Designing a nanobody against a Fic-like domain protein

The target is the filamentation induced by cAMP protein Fic-like C-terminal domain-containing protein from Eubacteriales.

Target sequence: MLSQIDKSLDDISIQVSESDAYISEAIKKLLEVMEYDIPYTSKILMEKLGLKSKEGFRRNYLRPAIDMNLICMTIPDKPNSRNQRYVKV

Starting nanobody, numbered sequentially along the chain: QVQLQESGGGLVQPGGSLRLSCAASGFTSDIILSRWYRQAPGEEREFVAFILSVNGKTNYADSVKGRFTISRDNGKNTLYLQMNSLKPEDTAVYFCVAITESGERSWGQGTQVTVSS

Here is the predicted structure of the unmutated complex.
Amino acid sequence: MLSQIDKSLDDISIQVSESDAYISEAIKKLLEVMEYDIPYTSKILMEKLGLKSKEGFRRNYLRPAIDMNLICMTIPDKPNSRNQRYVKV
Amino acid sequence: QVQLQESGGGLVQPGGSLRLSCAASGFTSDIILSRWYRQAPGEEREFVAFILSVNGKTNYADSVKGRFTISRDNGKNTLYLQMNSLKPEDTAVYFCVAITESGERSWGQGTQVTVSS
């Protein structure tokens, strides 16, 4: 029981540390390829970043930047809309 | 044919107030992000303030915090900038920008604000 708890806390600490560092670098790269007041598609942003995984792009780039209010969705009520665009805030 | 029209600029004394308006027309969907910029002669265009329609989040340049307030009229697609305690350094052409749900983007033509004694 104690070993299970210790392992969980250790795992959480490691994930948070690595995730925070990766997200910060990812957010920096995302903002560098975006100009203000221009709405971008996921496809164009992924091309500019050299990314192939849409899931990885959403998890490591889009979601963190949206949560920090550094970019916004044009259609926030429909996150998966085919017409979705992203704007640097 | 998205169009933005700024108005409300003019000549005002230091310490005075002005309210700028930005009326939007020709959009096919709701505006989701609105921003004010300003540009003084010989200077680069400077961010002033933005507002997100989805959650009302606002932000301001440090130089205008506490003096300027950005807002929207919920039913009219009209953006406002209330400018209080104006200083000579606020003299500029003020521009609005709007971005819609469908990804339309537009700029206004600008309105002159002059703060002089």

Every structure and binding outcome here is a computed prediction, with no experimental measurement behind it.

Round 1 tries G103->P in the binder's CDR3, where the glycine only grazes target P39 and R85. Is the variant's predicted binding stronger or weaker?

Result: Weaker. The variant has no reliable modelled pose. Proline restricts the backbone, which may not suit the loop in this setting. The starting sequence remains the working design.

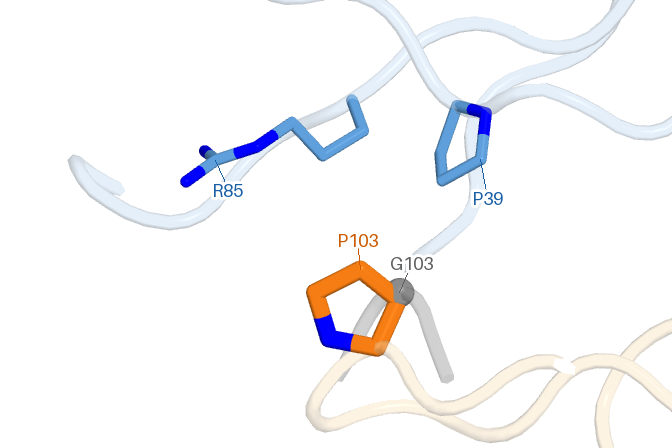
G103->P beside target P39 and R85, with the old residue gray, the new one orange and target residues blue. Each close-up shows one of several predicted models, with close polar atoms joined by dashes; the text follows the consensus of the predictions, so the two can differ.

Round 2 combines L33->M and R35->L in CDR1 with E101->Y in CDR3. L33 rests on target V87, and the backbone of E101 hydrogen-bonds to target T74. R35 forms a salt bridge with target D37, hydrogen-bonds to the backbone of target K88 and leans on target V89. How would binding shift with these replacements?

Result: It is predicted to weaken sharply, and they are dropped. No dependable pose emerges. Losing the salt bridge is a plausible cause, though the replacements cannot be judged separately.

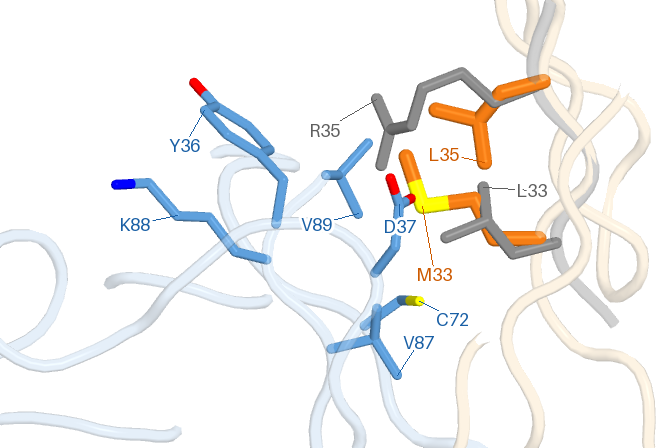
R35->L and L33->M, overlaid on the earlier pose, with target Y36, D37, C72, V87, K88 and V89.

Round 3 makes N55->Y, K57->Q and N59->Y in CDR2. N55 and K57 only brush target N69, while N59 has no lasting contact. How would this change the binder's engagement with the target?

Result: It strengthens predicted engagement, and the variant becomes the working design. In a shifted pose, Y55 lies against target I75, P76 and D77 and hydrogen-bonds to that aspartate. Y59 covers target N69, C72 and V89, and Q57 skims target P76. Binder F50 and L52 gain packing, while CDR3 gives up some contacts. The aromatic rings probably bury surface the asparagines cannot reach, but this round isolates no single replacement.

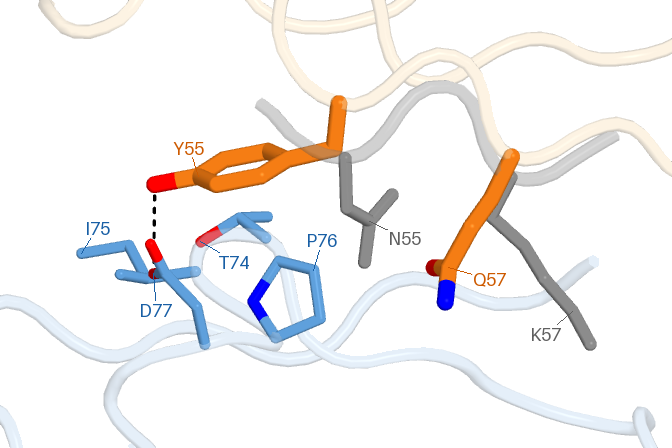
N55->Y and K57->Q near target T74, I75, P76 and D77, with the old binder overlaid on the new pose.

Round 4 tries Y59->T, exchanging the CDR2 ring that covers target N69, C72 and V89 for a short, branched side chain. Is the binder improved?

Result: It appears not; predicted binding worsens, so Y59 stays. Threonine keeps only the contact with target V89 and is probably too short to span the patch.

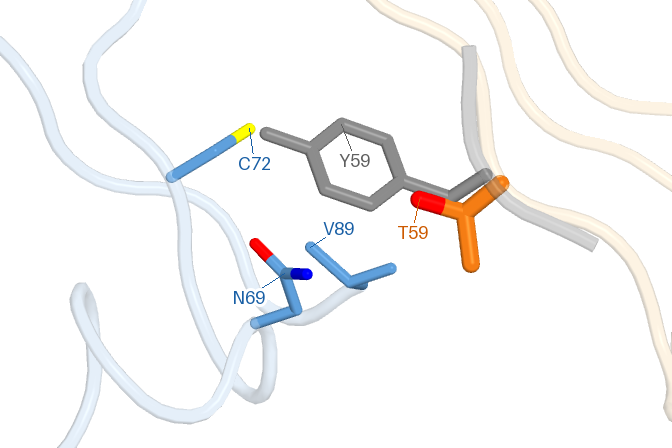
Y59->T with target N69, C72 and V89.

Round 5 makes L33->K in CDR1, where the leucine sits against target V87. Which word fits the variant's predicted binding, stronger or weaker?

Result: Weaker, by a wide margin, and L33 is kept. The binder can no longer be placed with confidence. A likely reason is the cost of burying a charged group against a nonpolar valine.

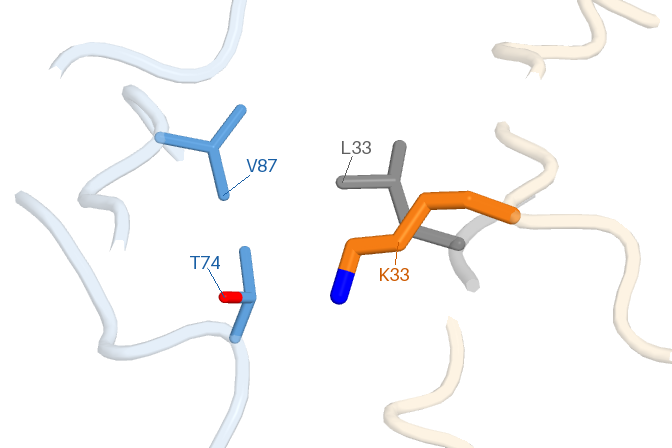
L33->K, overlaid on the earlier pose, with target T74 and V87.

Round 6 restores the starting residue with Y59->N, at the CDR2 position touching target N69, C72 and V89. How would binding shift if the binder took this on?

Result: It would likely weaken, according to the prediction, so the working design stands. N59 makes no stable contact and the pose moves. Binder L33 and F50 lose their packing, although E101 picks up target I75. This reversal suggests that Y59 supplies part of the gain in round 3.

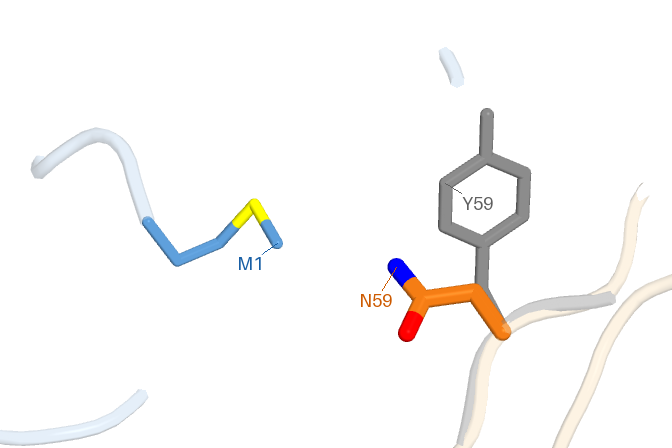
Y59->N with target M1, the old binder overlaid on the new pose.

Round 7 brings together R35->S in CDR1, Y55->T in CDR2 and I99->L in CDR3. R35 bonds to target D37 and K88, Y55 lies along target I75, P76 and D77, and I99 touches target D37 and P39. How would these replacements change engagement?

Result: They greatly weaken predicted engagement and are set aside. There is no trustworthy pose to inspect. Removing both a charged anchor and an aromatic surface could explain the loss, but each replacement's share is unknown.

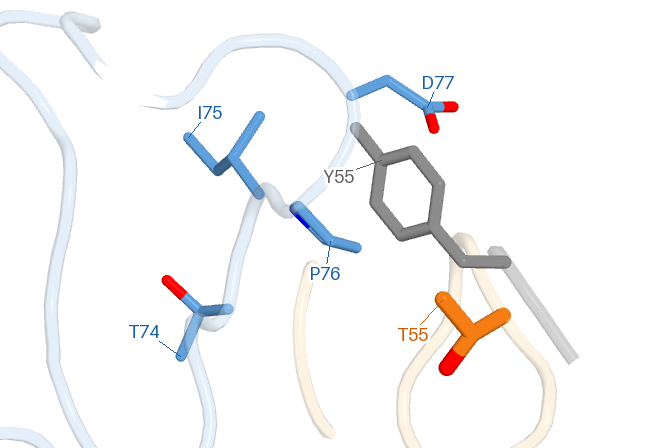
Y55->T with target T74, I75, P76 and D77.

Round 8 tries Y59->R, putting a long, positively charged side chain where the CDR2 tyrosine meets target N69, C72 and V89. Does this improve the binder?

Result: It appears not; predicted binding is far worse, with no convincing pose, and tyrosine is retained. Length alone seems insufficient, since this uncharged patch probably prefers a broad ring to a flexible, charged chain.

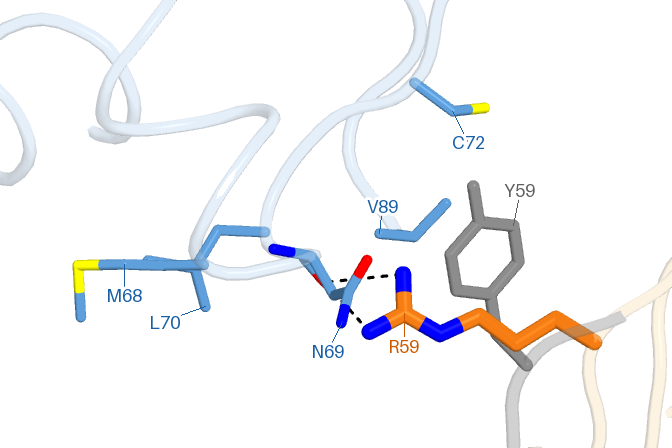
Y59->R with target M68, N69, L70, C72 and V89.

Round 9 makes I32->F in CDR1, where the isoleucine presses against target T74. Is binding expected to be stronger or weaker?

Result: Much weaker, so I32 stays. The modelled complex is too uncertain to show why. Both residues are hydrophobic, so the ring's size or shape may be the difficulty.

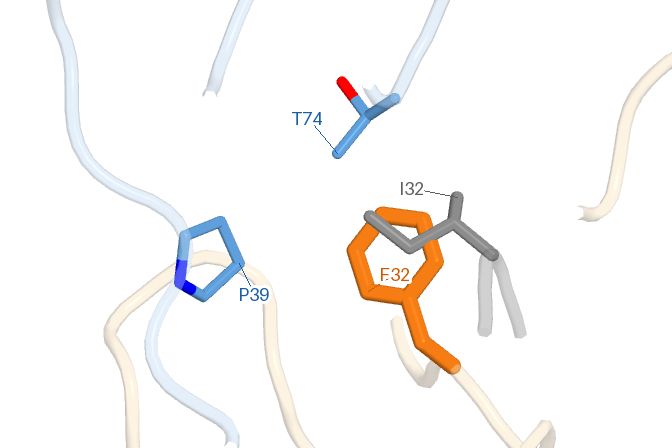
I32->F, overlaid on the earlier pose, with target P39 and T74.

Round 10 tries I99->Y in CDR3, where the isoleucine contacts target D37 and P39. How would binding to the target shift?

Result: It is predicted to fall steeply, and the replacement is discarded. No reliable pose is found. Tyrosine may be too bulky for the space beside target D37, which binder R35 also needs to reach.

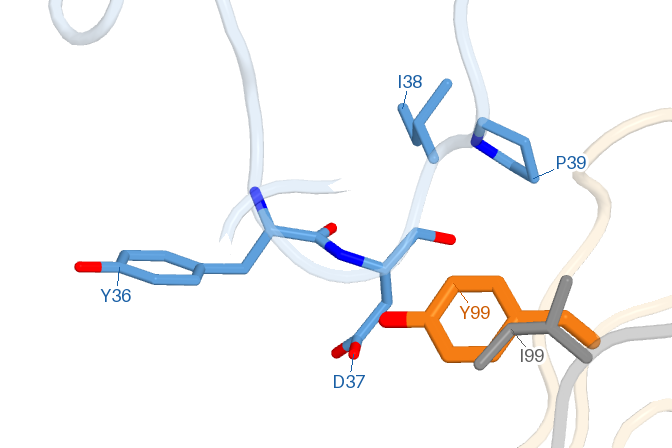
I99->Y, overlaid on the earlier pose, with target Y36, D37, I38 and P39.

Round 11 combines I32->L in CDR1, F50->W in CDR2 and R105->Q in CDR3. I32 touches target T74, and F50 rests on target C72 and V87. R105 hydrogen-bonds to the backbone of target Y36 and lies against target D37 and I38. What would this set do to engagement?

Result: It weakens computed engagement severely, leaving the working design unchanged. Without a credible pose, the cause stays open. Crowding by tryptophan and loss of positive charge near target D37 are both candidates.

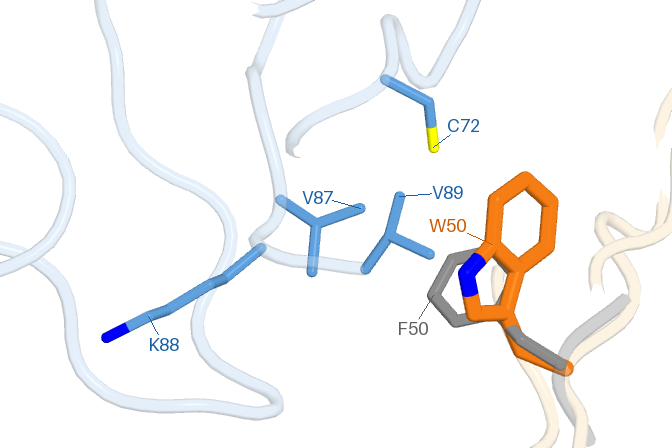
F50->W, overlaid on the earlier pose, with target C72, V87, K88 and V89.

Round 12 makes R35->M, Y59->W and I99->M, one in each CDR. R35 pairs with target D37 and bonds to the target's K88 backbone, Y59 covers target N69, C72 and V89, and I99 meets target D37 and P39. Is the binder improved by these?

Result: It appears not; predicted binding worsens greatly, and the set is dropped. The binder's placement is uncertain. As in rounds 2 and 7, R35 is removed, which casts suspicion on the lost salt bridge without isolating it.

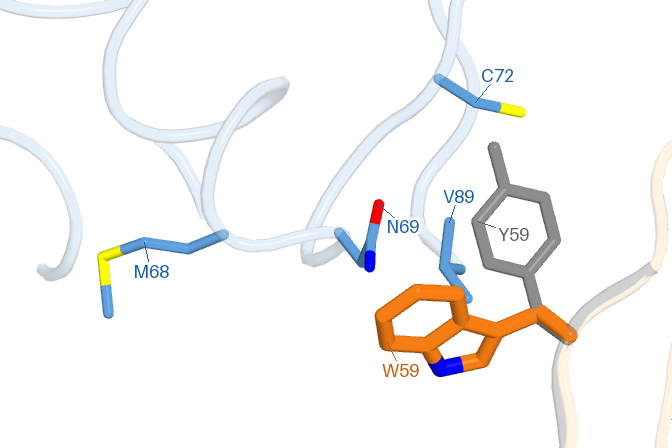
Y59->W, overlaid on the earlier pose, with target M68, N69, C72 and V89.

Round 13 tries L33->F at the CDR1 position that sits on target V87. Stronger or weaker: which describes the predicted binding?

Result: Stronger, and F33 joins the working design. The ring keeps its contact with target V87 and also reaches target D37, while binder R105 gains a salt bridge to that aspartate. A larger nonpolar side chain seems to fill this space better, without the charge that lysine brings.

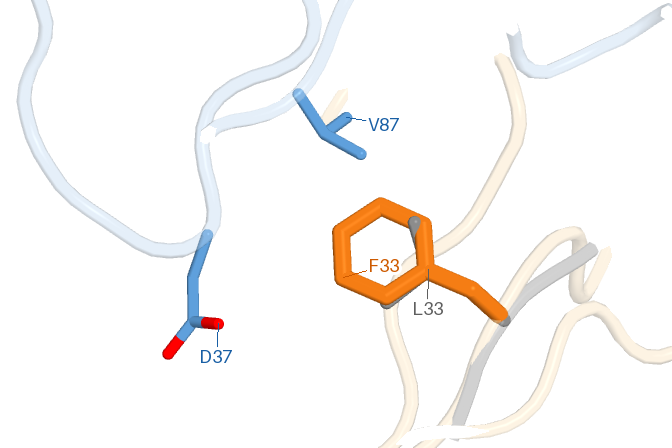
L33->F with target D37 and V87, the old binder overlaid on the new pose.

Round 14 makes I99->V, shortening by one carbon the CDR3 side chain that touches target D37 and P39. How would binding shift?

Result: It is predicted to strengthen, and V99 is carried forward. Valine stays against target D37 but leaves target P39. Binder F50 also loses target V87, and binder L52 loses target C72, so the contacts do not explain the gain. Relief of crowding is one possibility, consistent with the result for tyrosine here.

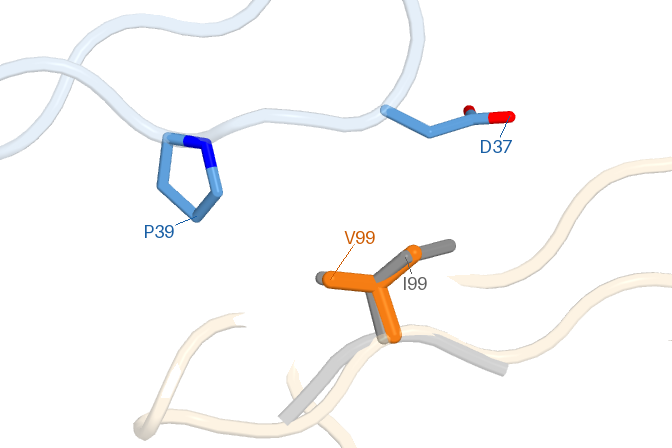
I99->V with target D37 and P39.

Round 15 joins Y59->W in CDR2 with G103->P and E104->V in CDR3. Y59 lies over target N69, C72 and V89, G103 hardly reaches target P39, and E104 has no persistent contact. How would these replacements change engagement?

Result: They strengthen predicted engagement, and all enter the working design. W59 keeps the tyrosine's packing and adds a hydrogen bond to target N69. P103 settles against target P39, while V104 stays off the target. Framework Y37 gains packing on target D37, and binder F50 regains target V87.

The added contacts probably help, though no single replacement can be credited. P103 alone lowers predicted binding in round 1, so either its effect depends on its surroundings or its companions outweigh it.

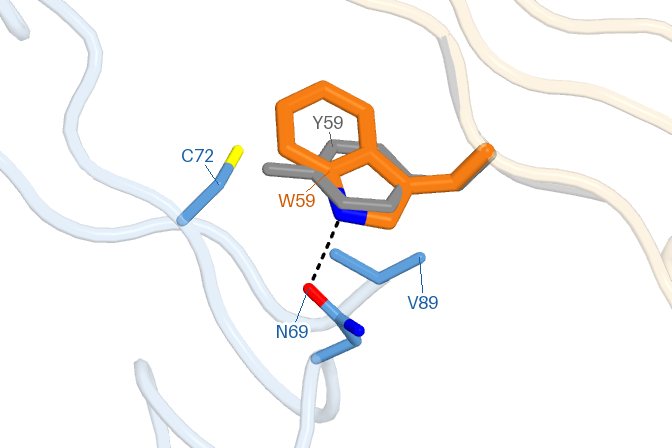
Y59->W with target N69, C72 and V89.

Round 16 tries R35->Q in CDR1, where the arginine forms a salt bridge with target D37 and a hydrogen bond to the target's K88 backbone. Is this binder improved?

Result: It appears not; predicted binding is much worse, with no dependable pose, and R35 is kept. Glutamine can hydrogen-bond but is shorter and neutral. This lone replacement suggests that arginine's charge and reach matter, which fits every other variant lacking it.

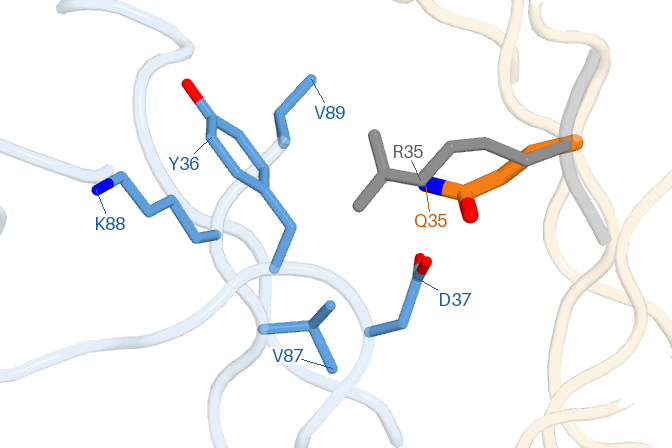
R35->Q, overlaid on the earlier pose, with target Y36, D37, V87, K88 and V89.

The best design overall comes from round 15 and carries L33->F, N55->Y, K57->Q, N59->W, I99->V, G103->P and E104->V. Its interface is confidently modelled, and its predicted binding is far better than the starting nanobody's.

Final sequence: QVQLQESGGGLVQPGGSLRLSCAASGFTSDIIFSRWYRQAPGEEREFVAFILSVYGQTWYADSVKGRFTISRDNGKNTLYLQMNSLKPEDTAVYFCVAVTESPVRSWGQGTQVTVSS

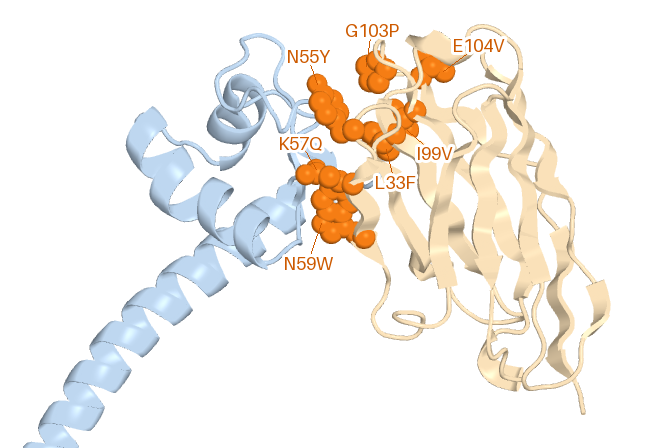
The whole final complex, with the target pale blue, the binder pale orange and side chains that differ from the start as orange spheres.

Against this target, the predictions favor a binder that surrounds target D37. Arginine at binder position 35 is the clearest requirement, supported by a salt bridge from R105 and a hydrogen bond from framework Y37. Nearby, position 33 does best with a nonpolar ring spanning target D37 and V87, and position 99 with a compact valine.

They also favor aromatic coverage from CDR2: tyrosine or tryptophan at 59 over target N69, C72 and V89. Binder F50 on target C72 and V87, and binder Y55 along target I75 to D77, complete that surface, though neither is tested alone.

The changes to avoid, by these predictions, are removing R35, putting lysine at 33, using short polar residues or arginine at 59, and placing bulky rings at 32 or 99.